Researcher: A tryptophan sits in an aromatic-rich loop of the target, a DUF1033 domain-containing protein from Granulicatella balaenopterae. How does our nanobody meet it?

The target is: MFQVKVMRGYSEPWWFFEDWQEDVINSQSYQGLATAKIAFNQLKEEYKVQFDHMKAKNNYCIAFWNDNDIEFCEECDDDVQIFTGILIVDQNNQLVIEKEVGEKSVKES

The starting binder is: QVQLVESGGGLVQAGGSLRLSCAASGFTDYDYMMAWYRQAPGKEREWVAAIILEYGAKKYADSVKGRFTISRDNAKNTVYLQMNSLKPEDTAVYYCYVMKDGEYWGQGTQVTVSA

Predicted complex (target, then binder):
């Protein structure tokens, strides 16, 4: 069981602050990783059109933002950038990390 | 090699203040998170506050909001925890933590708050 999650908050999705799930605005479940990857990639292509900037930590953890999406953060005592993140997690809410570059050097059989 | 050096712990009366410091070395950029955790005797370690060094986004556990302030000095690769209005329940070993490509932990500094 895998989930494709959308997050919105004051940081990229890969930091996993203790309360990170409070930033989740959408979550869809998939039986297999292959179908989760397809859904993630469709969302990634949609968001690439929607947002000016993109940064990836790995294949399945990506942050998107627009420069003008700024909000005052009382805890920070400053204005902060709003990020929209997308990620795939497993049933234990652990980030799926794809090792395709390393897996390309390790044959599938 | 990564090193985390904590300082500033001690004994203080309830209502008092302490400032903890954590100096990090061995990093080549500011693309990492520093945090404070604490562990009271017989209890599980709990998160207290975190800050992203590059741009300063911060978060606090509910139990310390309004009393504790996390801050950074990037020139020194140092993070501070200003602890005000301390309560006996804040008594714990406080650990500095870094998340970058892996996890790094300091050795801890004792904070004791007496009634």
């Amino acid at each position: 069981m895998f989930q494709v999650k959308v997050m919105r908050g004051y940081s990229e999705p890969w930091w996993f602050f203790e309360d990170w799930q409070e930033d989740v605005i959408n979550s869809q479940s998939y039986q297999g990783l292959a179908t989760a990857k397809i859904a993630f990639n469709q969302l990634k292509e949609e968001y690439k059109v929607q947002f000016d900037h993109m940064k990836a930590k790995n294949n399945y953890c990506i942050a998107f933002w627009n420069d003008n999406d700024i909000e005052f953060c009382e805890e920070c005592d400053d204005d902060v950038q709003i990020f929209t993140g997308i990620l795939i997690v497993d049933q234990n809410n652990q980030l799926v990390i794809e090792k395709e570059v390393g897996e390309k050097s390790v044959k599938e059989s | 090699q990564v090193q985390l050096v904590e300082s500033g712990g001690g004994l203080v009366q309830a209502g008092g203040s302490l400032r903890l410091s954590c100096a990090a070395s061995g990093f080549t950029d500011y693309d990492y998170m520093m945090a404070w955790y604490r562990q009271a005797p017989g209890k599980e370690r709990e998160w207290v506050a975190a800050i992203i060094l590059e741009y300063g986004a911060k978060k606090y556990a509910d139990s310390v909001k309004g009393r504790f302030t996390i801050s950074r000095d990037n020139a020194k690769n140092t993070v501070y925890l200003q602890m005000n209005s301390l309560k006996p329940e804040d008594t714990a070993v406080y650990y500095c933590y870094v998340m970058k490509d892996g996890e790094y932990w300091g050795q801890g500094t004792q904070v004791t708050v007496s009634a």

Modeller: Every structure and binding verdict here comes from computation, not experiment. Numbered sequentially along each chain, binder Met33, Ile52 and Met99 rest against that residue, target Trp15. Binder Met33, Ala50 and Ile52 cover nearby target Phe17, with salt bridges around the edges. This design is our first reference.

Researcher: What does p.Tyr32Arg with p.Met99Lys do?

Modeller: It is predicted to be beneficial and becomes the reference. In CDR3, Lys99 keeps methionine's packing on target Trp15 and adds a hydrogen bond to its backbone. That plausibly explains the gain, since CDR1 position 32 only grazes Trp15 either way, but neither change is isolated.

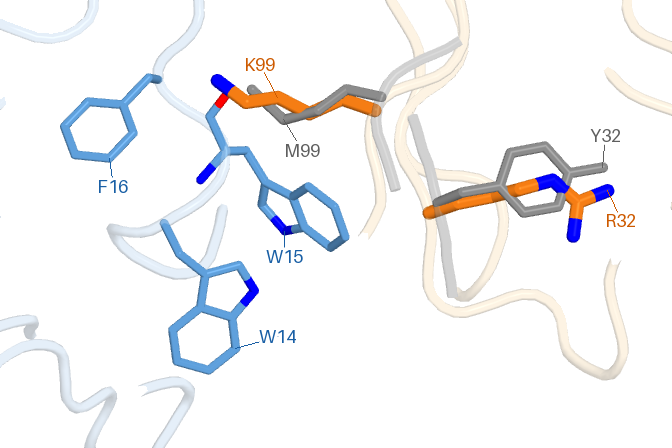
Changes p.Met99Lys and p.Tyr32Arg near target Trp14, Trp15 and Phe16, with old side chains gray, new ones orange and target residues blue. These views use one predicted model apiece and draw its polar contacts as dashes; the text counts only contacts that most of the models share.

Researcher: And p.Ala50Tyr, p.Tyr55Leu and p.Lys100Arg?

Modeller: This mutant is predicted to be deleterious. In CDR2, Tyr50 still meets target Phe17, but Leu55 retains only target Phe83, losing Ser11 and the hydrogen bond to Glu12. Leucine has no polar group to offer, which may be the cost. Binder position 100 makes no lasting contact either way.

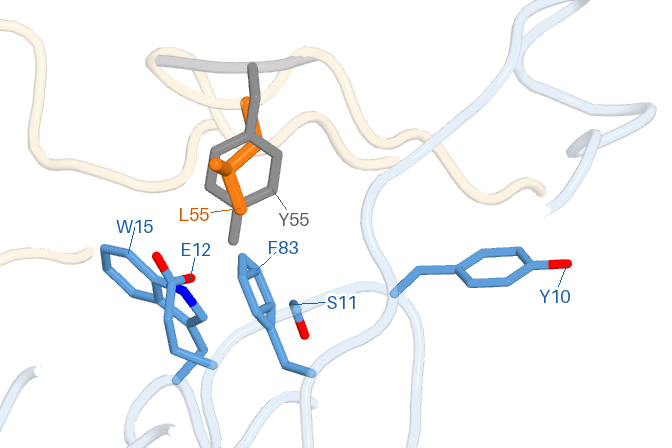
Change p.Tyr55Leu beside target Ser11, Glu12 and Phe83.

Researcher: What about p.Asp31His with p.Asp101Glu?

Modeller: The prediction is strongly deleterious. Binder Asp31 packs on target Trp15 and pairs with Lys55, whereas histidine merely brushes both. Binder Asp101 pairs with target Lys57, and the longer glutamate loses that hold. Leaving both lysines without these acidic partners probably hurts.

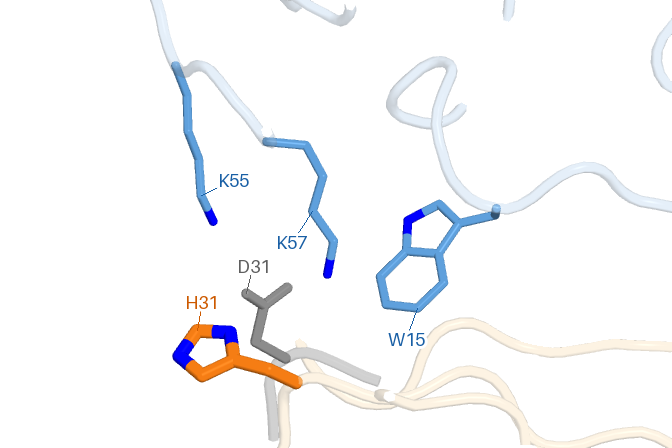
Change p.Asp31His near target Trp15, Lys55 and Lys57.

Researcher: Take p.Tyr55Trp, p.Gly56Phe and p.Asp101Gln.

Modeller: They are predicted to be strongly deleterious, with no reliable placement of the binder. Larger rings may crowd CDR2, where Tyr55 bonds to target Glu12 and Gly56 skims target Cys76. Glutamine also removes the charge facing target Lys57.

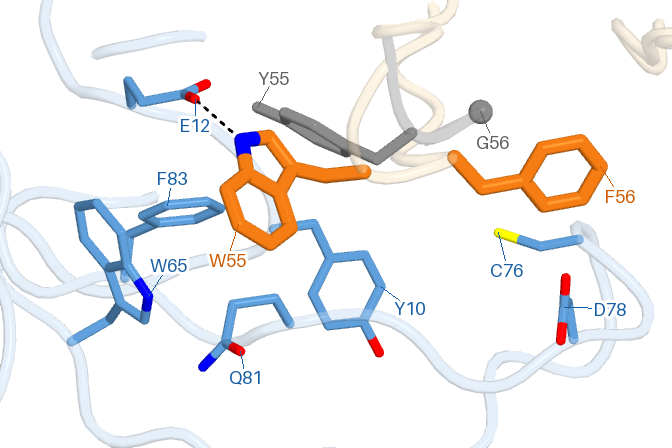
Changes p.Tyr55Trp and p.Gly56Phe near target Glu12, Cys76 and Phe83.

Researcher: How do p.Ala50Ser and p.Gly56Asp fare?

Modeller: Strongly deleterious is the prediction, and the pose is uncertain. Serine brings a hydroxyl to a nonpolar contact with target Phe17, while aspartate replaces a flexible glycine near target Cys76. Either could be responsible.

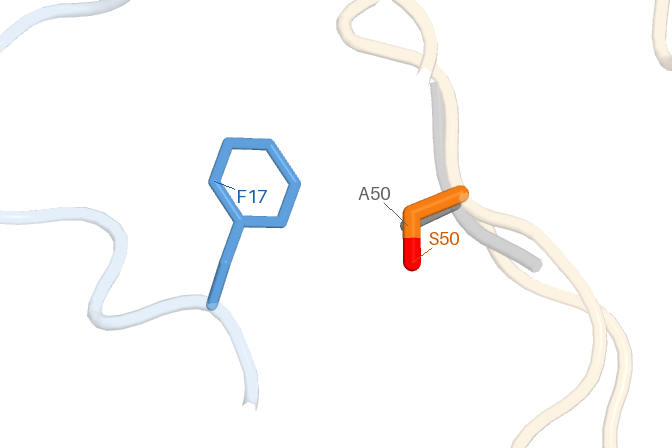
Change p.Ala50Ser beside target Phe17.

Researcher: And p.Ala50Val with p.Tyr55His?

Modeller: The pair is predicted to be beneficial and gives the new reference. Val50 offers target Phe17 more nonpolar surface. His55, though smaller than tyrosine, keeps both the hydrogen bond to target Glu12 and the packing on Phe83. Binder Ala35 and Tyr37 replace Ile52 and Lys59 against Phe17, and binder Asp31 gains target Lys57. Those shifts also occur in the Tyr50/Leu55 mutant, so keeping the Glu12 bond may be part of the difference.

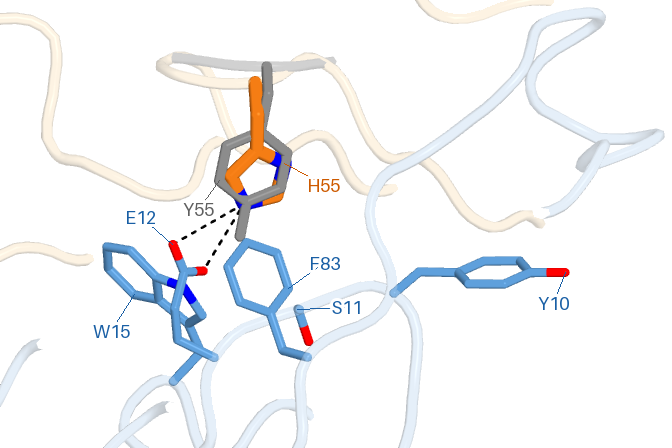
Change p.Tyr55His beside target Glu12 and Phe83.

Researcher: What happens with p.Ala35Ser and p.Lys99Leu?

Modeller: The predicted effect is strongly deleterious, leaving no dependable pose. Leucine's side chain cannot donate the hydrogen bond that Lys99 gives the target Trp15 backbone, and serine makes a contact with target Phe17 more polar.

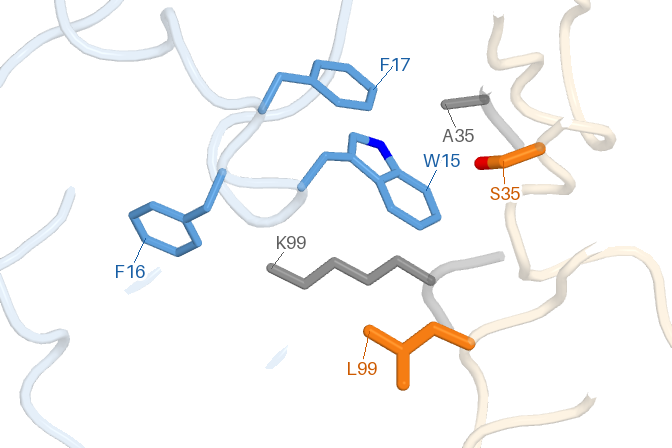
Changes p.Lys99Leu and p.Ala35Ser near target Trp15, Phe16 and Phe17.

Researcher: Consider p.Val50Ile with p.Ile52Trp.

Modeller: They are predicted to be deleterious. Both larger residues keep their target partners, Phe17 for position 50, and Ser11 and Trp15 for 52. Binder Asp31, however, loses its salt bridge to target Lys57, so the added bulk may nudge the binder aside.

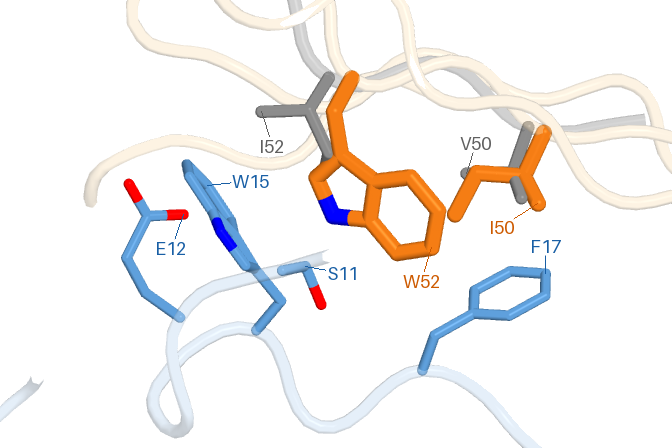
Changes p.Ile52Trp and p.Val50Ile against target Ser11, Trp15 and Phe17.

Researcher: What of p.Arg32Pro, p.Met33Val and p.Ile52Pro?

Modeller: This combination is predicted to be strongly deleterious and finds no convincing pose. Binder Met33 spans target Trp15 and Phe17, a reach that valine may lack. The prolines could also distort CDR1 and CDR2 beside Trp15.

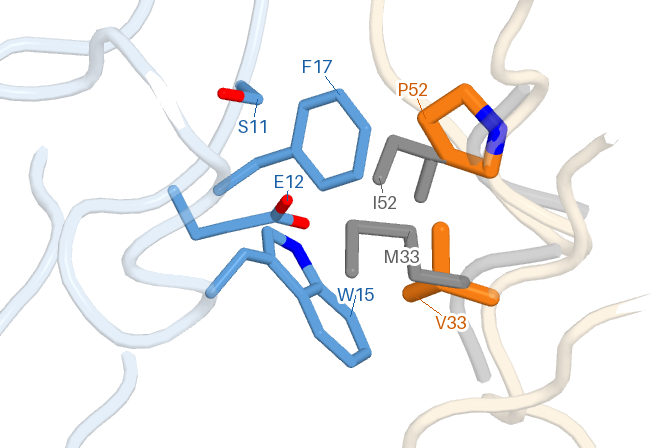
Changes p.Ile52Pro and p.Met33Val, overlaid on the reference pose, near target Trp15 and Phe17.

Researcher: And p.Val50Ile, p.His55Ala and p.Lys59Tyr?

Modeller: Their predicted effect is strongly deleterious, with the placement unresolved. Alanine cannot supply His55's bond to target Glu12, and tyrosine cannot replace Lys59's salt bridges to target Asp19 and Glu22. Since Ile50 allows a pose elsewhere, these losses are the likelier causes.

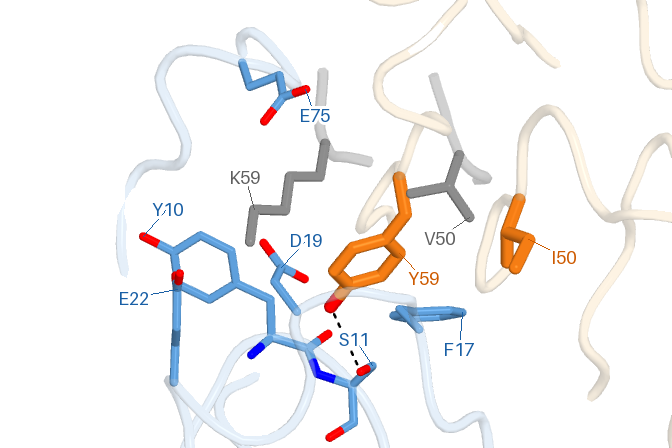
Changes p.Lys59Tyr and p.Val50Ile near target Phe17, Asp19 and Glu22.

Researcher: How about p.Asp31Gly with p.Ala35Lys?

Modeller: The mutant is predicted to be strongly deleterious and cannot be positioned reliably. Glycine removes the acid paired with target Lys57, and a long, charged lysine probably fits poorly where alanine touches target Phe17.

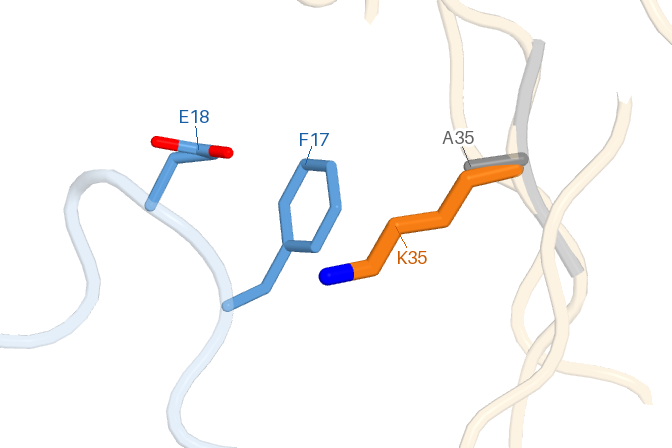
Change p.Ala35Lys, overlaid on the reference pose, near target Phe17 and Glu18.

Researcher: Take p.Ala35Ser, p.Glu54Gln and p.Lys99Thr.

Modeller: They are predicted to be strongly deleterious, without a trustworthy pose. Threonine is probably too short to reach the target Trp15 backbone, and serine again alters the Phe17 contact. Binder Glu54 only grazes target Lys55, so its role is unclear.

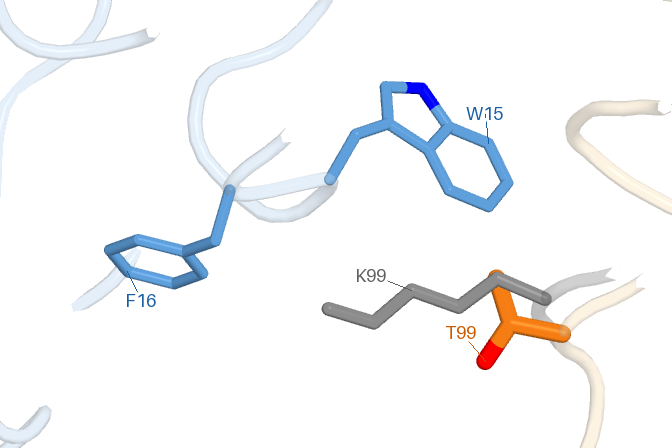
Change p.Lys99Thr, overlaid on the reference pose, near target Trp15 and Phe16.

Researcher: What about p.Asp31Asn, p.Ala35Ser and p.Glu54Asp?

Modeller: The prediction is strongly deleterious, with no settled pose. Asparagine keeps aspartate's shape but not its charge for target Lys57, and Asp54 shortens a marginal contact. Every Ser35 mutant loses its pose, though always alongside other changes.

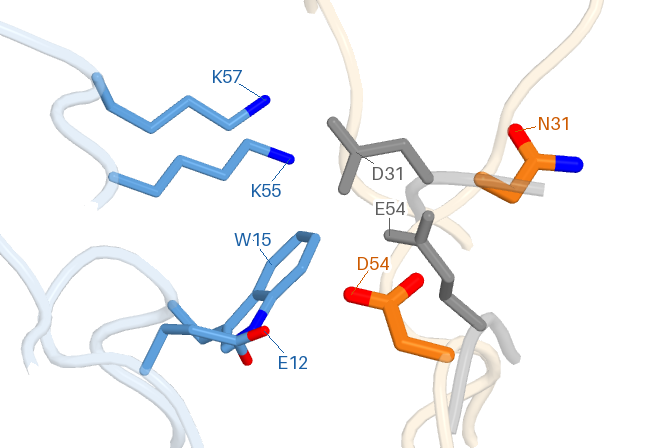
Changes p.Glu54Asp and p.Asp31Asn, overlaid on the reference pose, near target Glu12, Lys55 and Lys57.

Researcher: And p.Glu54Leu with p.Lys99Ile?

Modeller: This pair is predicted to be strongly deleterious, and its placement is doubtful. Isoleucine forfeits the hydrogen bond to target Trp15. Yet the starting methionine holds a pose without it, so side-chain shape or removing the acid near target Lys55 may also matter.

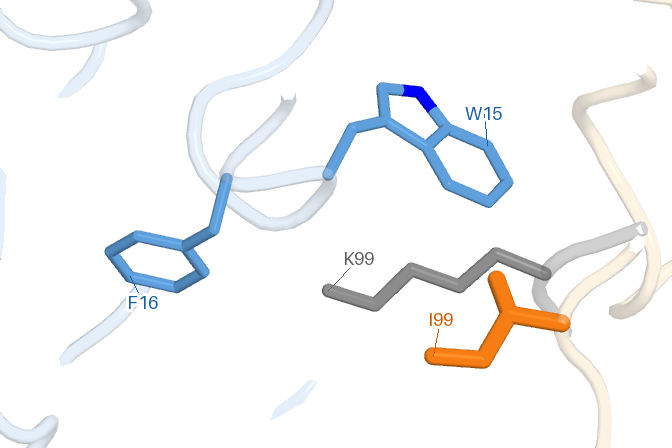
Change p.Lys99Ile, overlaid on the reference pose, near target Trp15 and Phe16.

Researcher: What do p.Val50Ile and p.Lys99Arg give?

Modeller: A result predicted to be deleterious. Arg99 hydrogen-bonds to the backbone of both target Trp15 and Phe16, and Ile50 stays on Phe17. The contacts do not explain the decline.

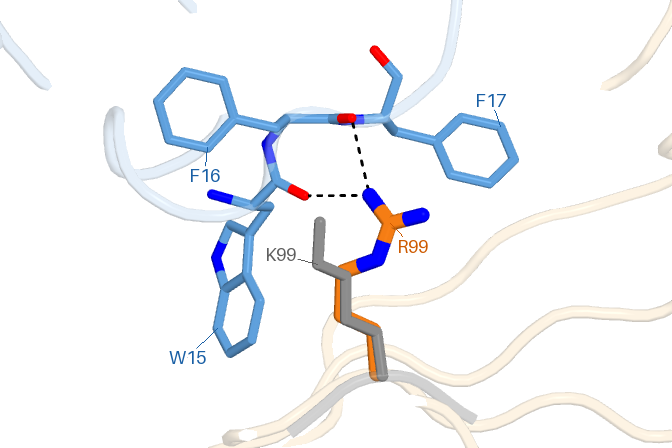
Change p.Lys99Arg beside target Trp15, Phe16 and Phe17.

Researcher: And p.Tyr30Asp, p.Met34Val and p.Leu53Val?

Modeller: They are predicted to be beneficial and are carried forward. None of these CDR1 and CDR2 positions contacts the target steadily, before or after. Binder Lys58 gains packing on target Glu75, while binder Glu54 approaches the like-charged target Glu12. Any benefit is presumably indirect, perhaps through loop shape.

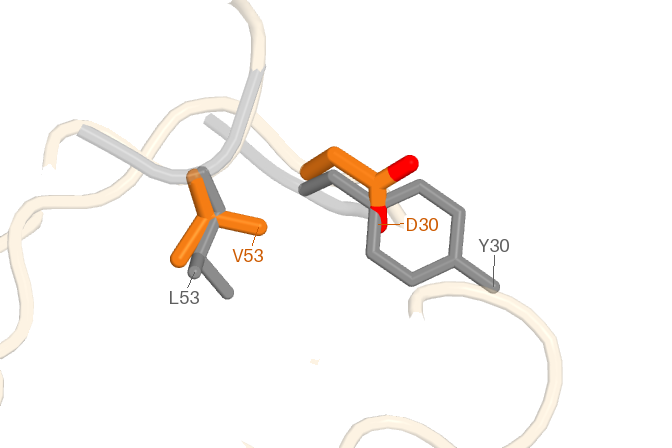
Changes p.Tyr30Asp and p.Leu53Val, with no target residue close enough to draw.

Researcher: Which design is best overall?

Modeller: That one, with a confidently modelled interface predicted to be far better than the start's. It combines p.Tyr30Asp, p.Tyr32Arg, p.Met34Val, p.Ala50Val, p.Leu53Val, p.Tyr55His and p.Met99Lys.

Its sequence is: QVQLVESGGGLVQAGGSLRLSCAASGFTDDDRMVAWYRQAPGKEREWVAVIIVEHGAKKYADSVKGRFTISRDNAKNTVYLQMNSLKPEDTAVYYCYVKKDGEYWGQGTQVTVSA

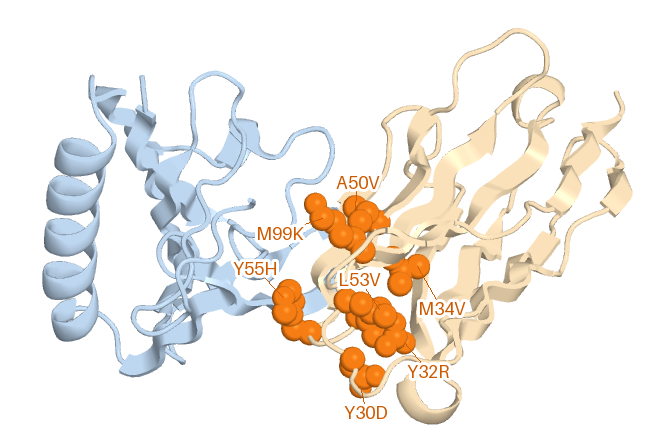
The final complex, with the target pale blue, the binder pale orange and changed side chains as orange spheres.

Researcher: What does this target want from a binder?

Modeller: The predictions favor nonpolar cover for target Trp15 and Phe17 from binder Met33, Ala35, Val50 and Ile52, backed by framework Tyr37 and Trp47. They favor lysine at 99 to bond with the Trp15 backbone, and a hydrogen-bonding ring such as histidine at 55 for target Glu12 and Phe83. Around the rim, binder Asp31 pairs with target Lys55 and Lys57, binder Lys59 pairs with target Asp19 and Glu22, and binder Lys58 and Tyr60 hold target Glu75.

Because changes come in groups, the warnings are tentative. The predictions argue against removing those charges, putting polar residues at 35, going larger than valine at 50, replacing Gly56 or Lys99, and adding prolines beside Trp15.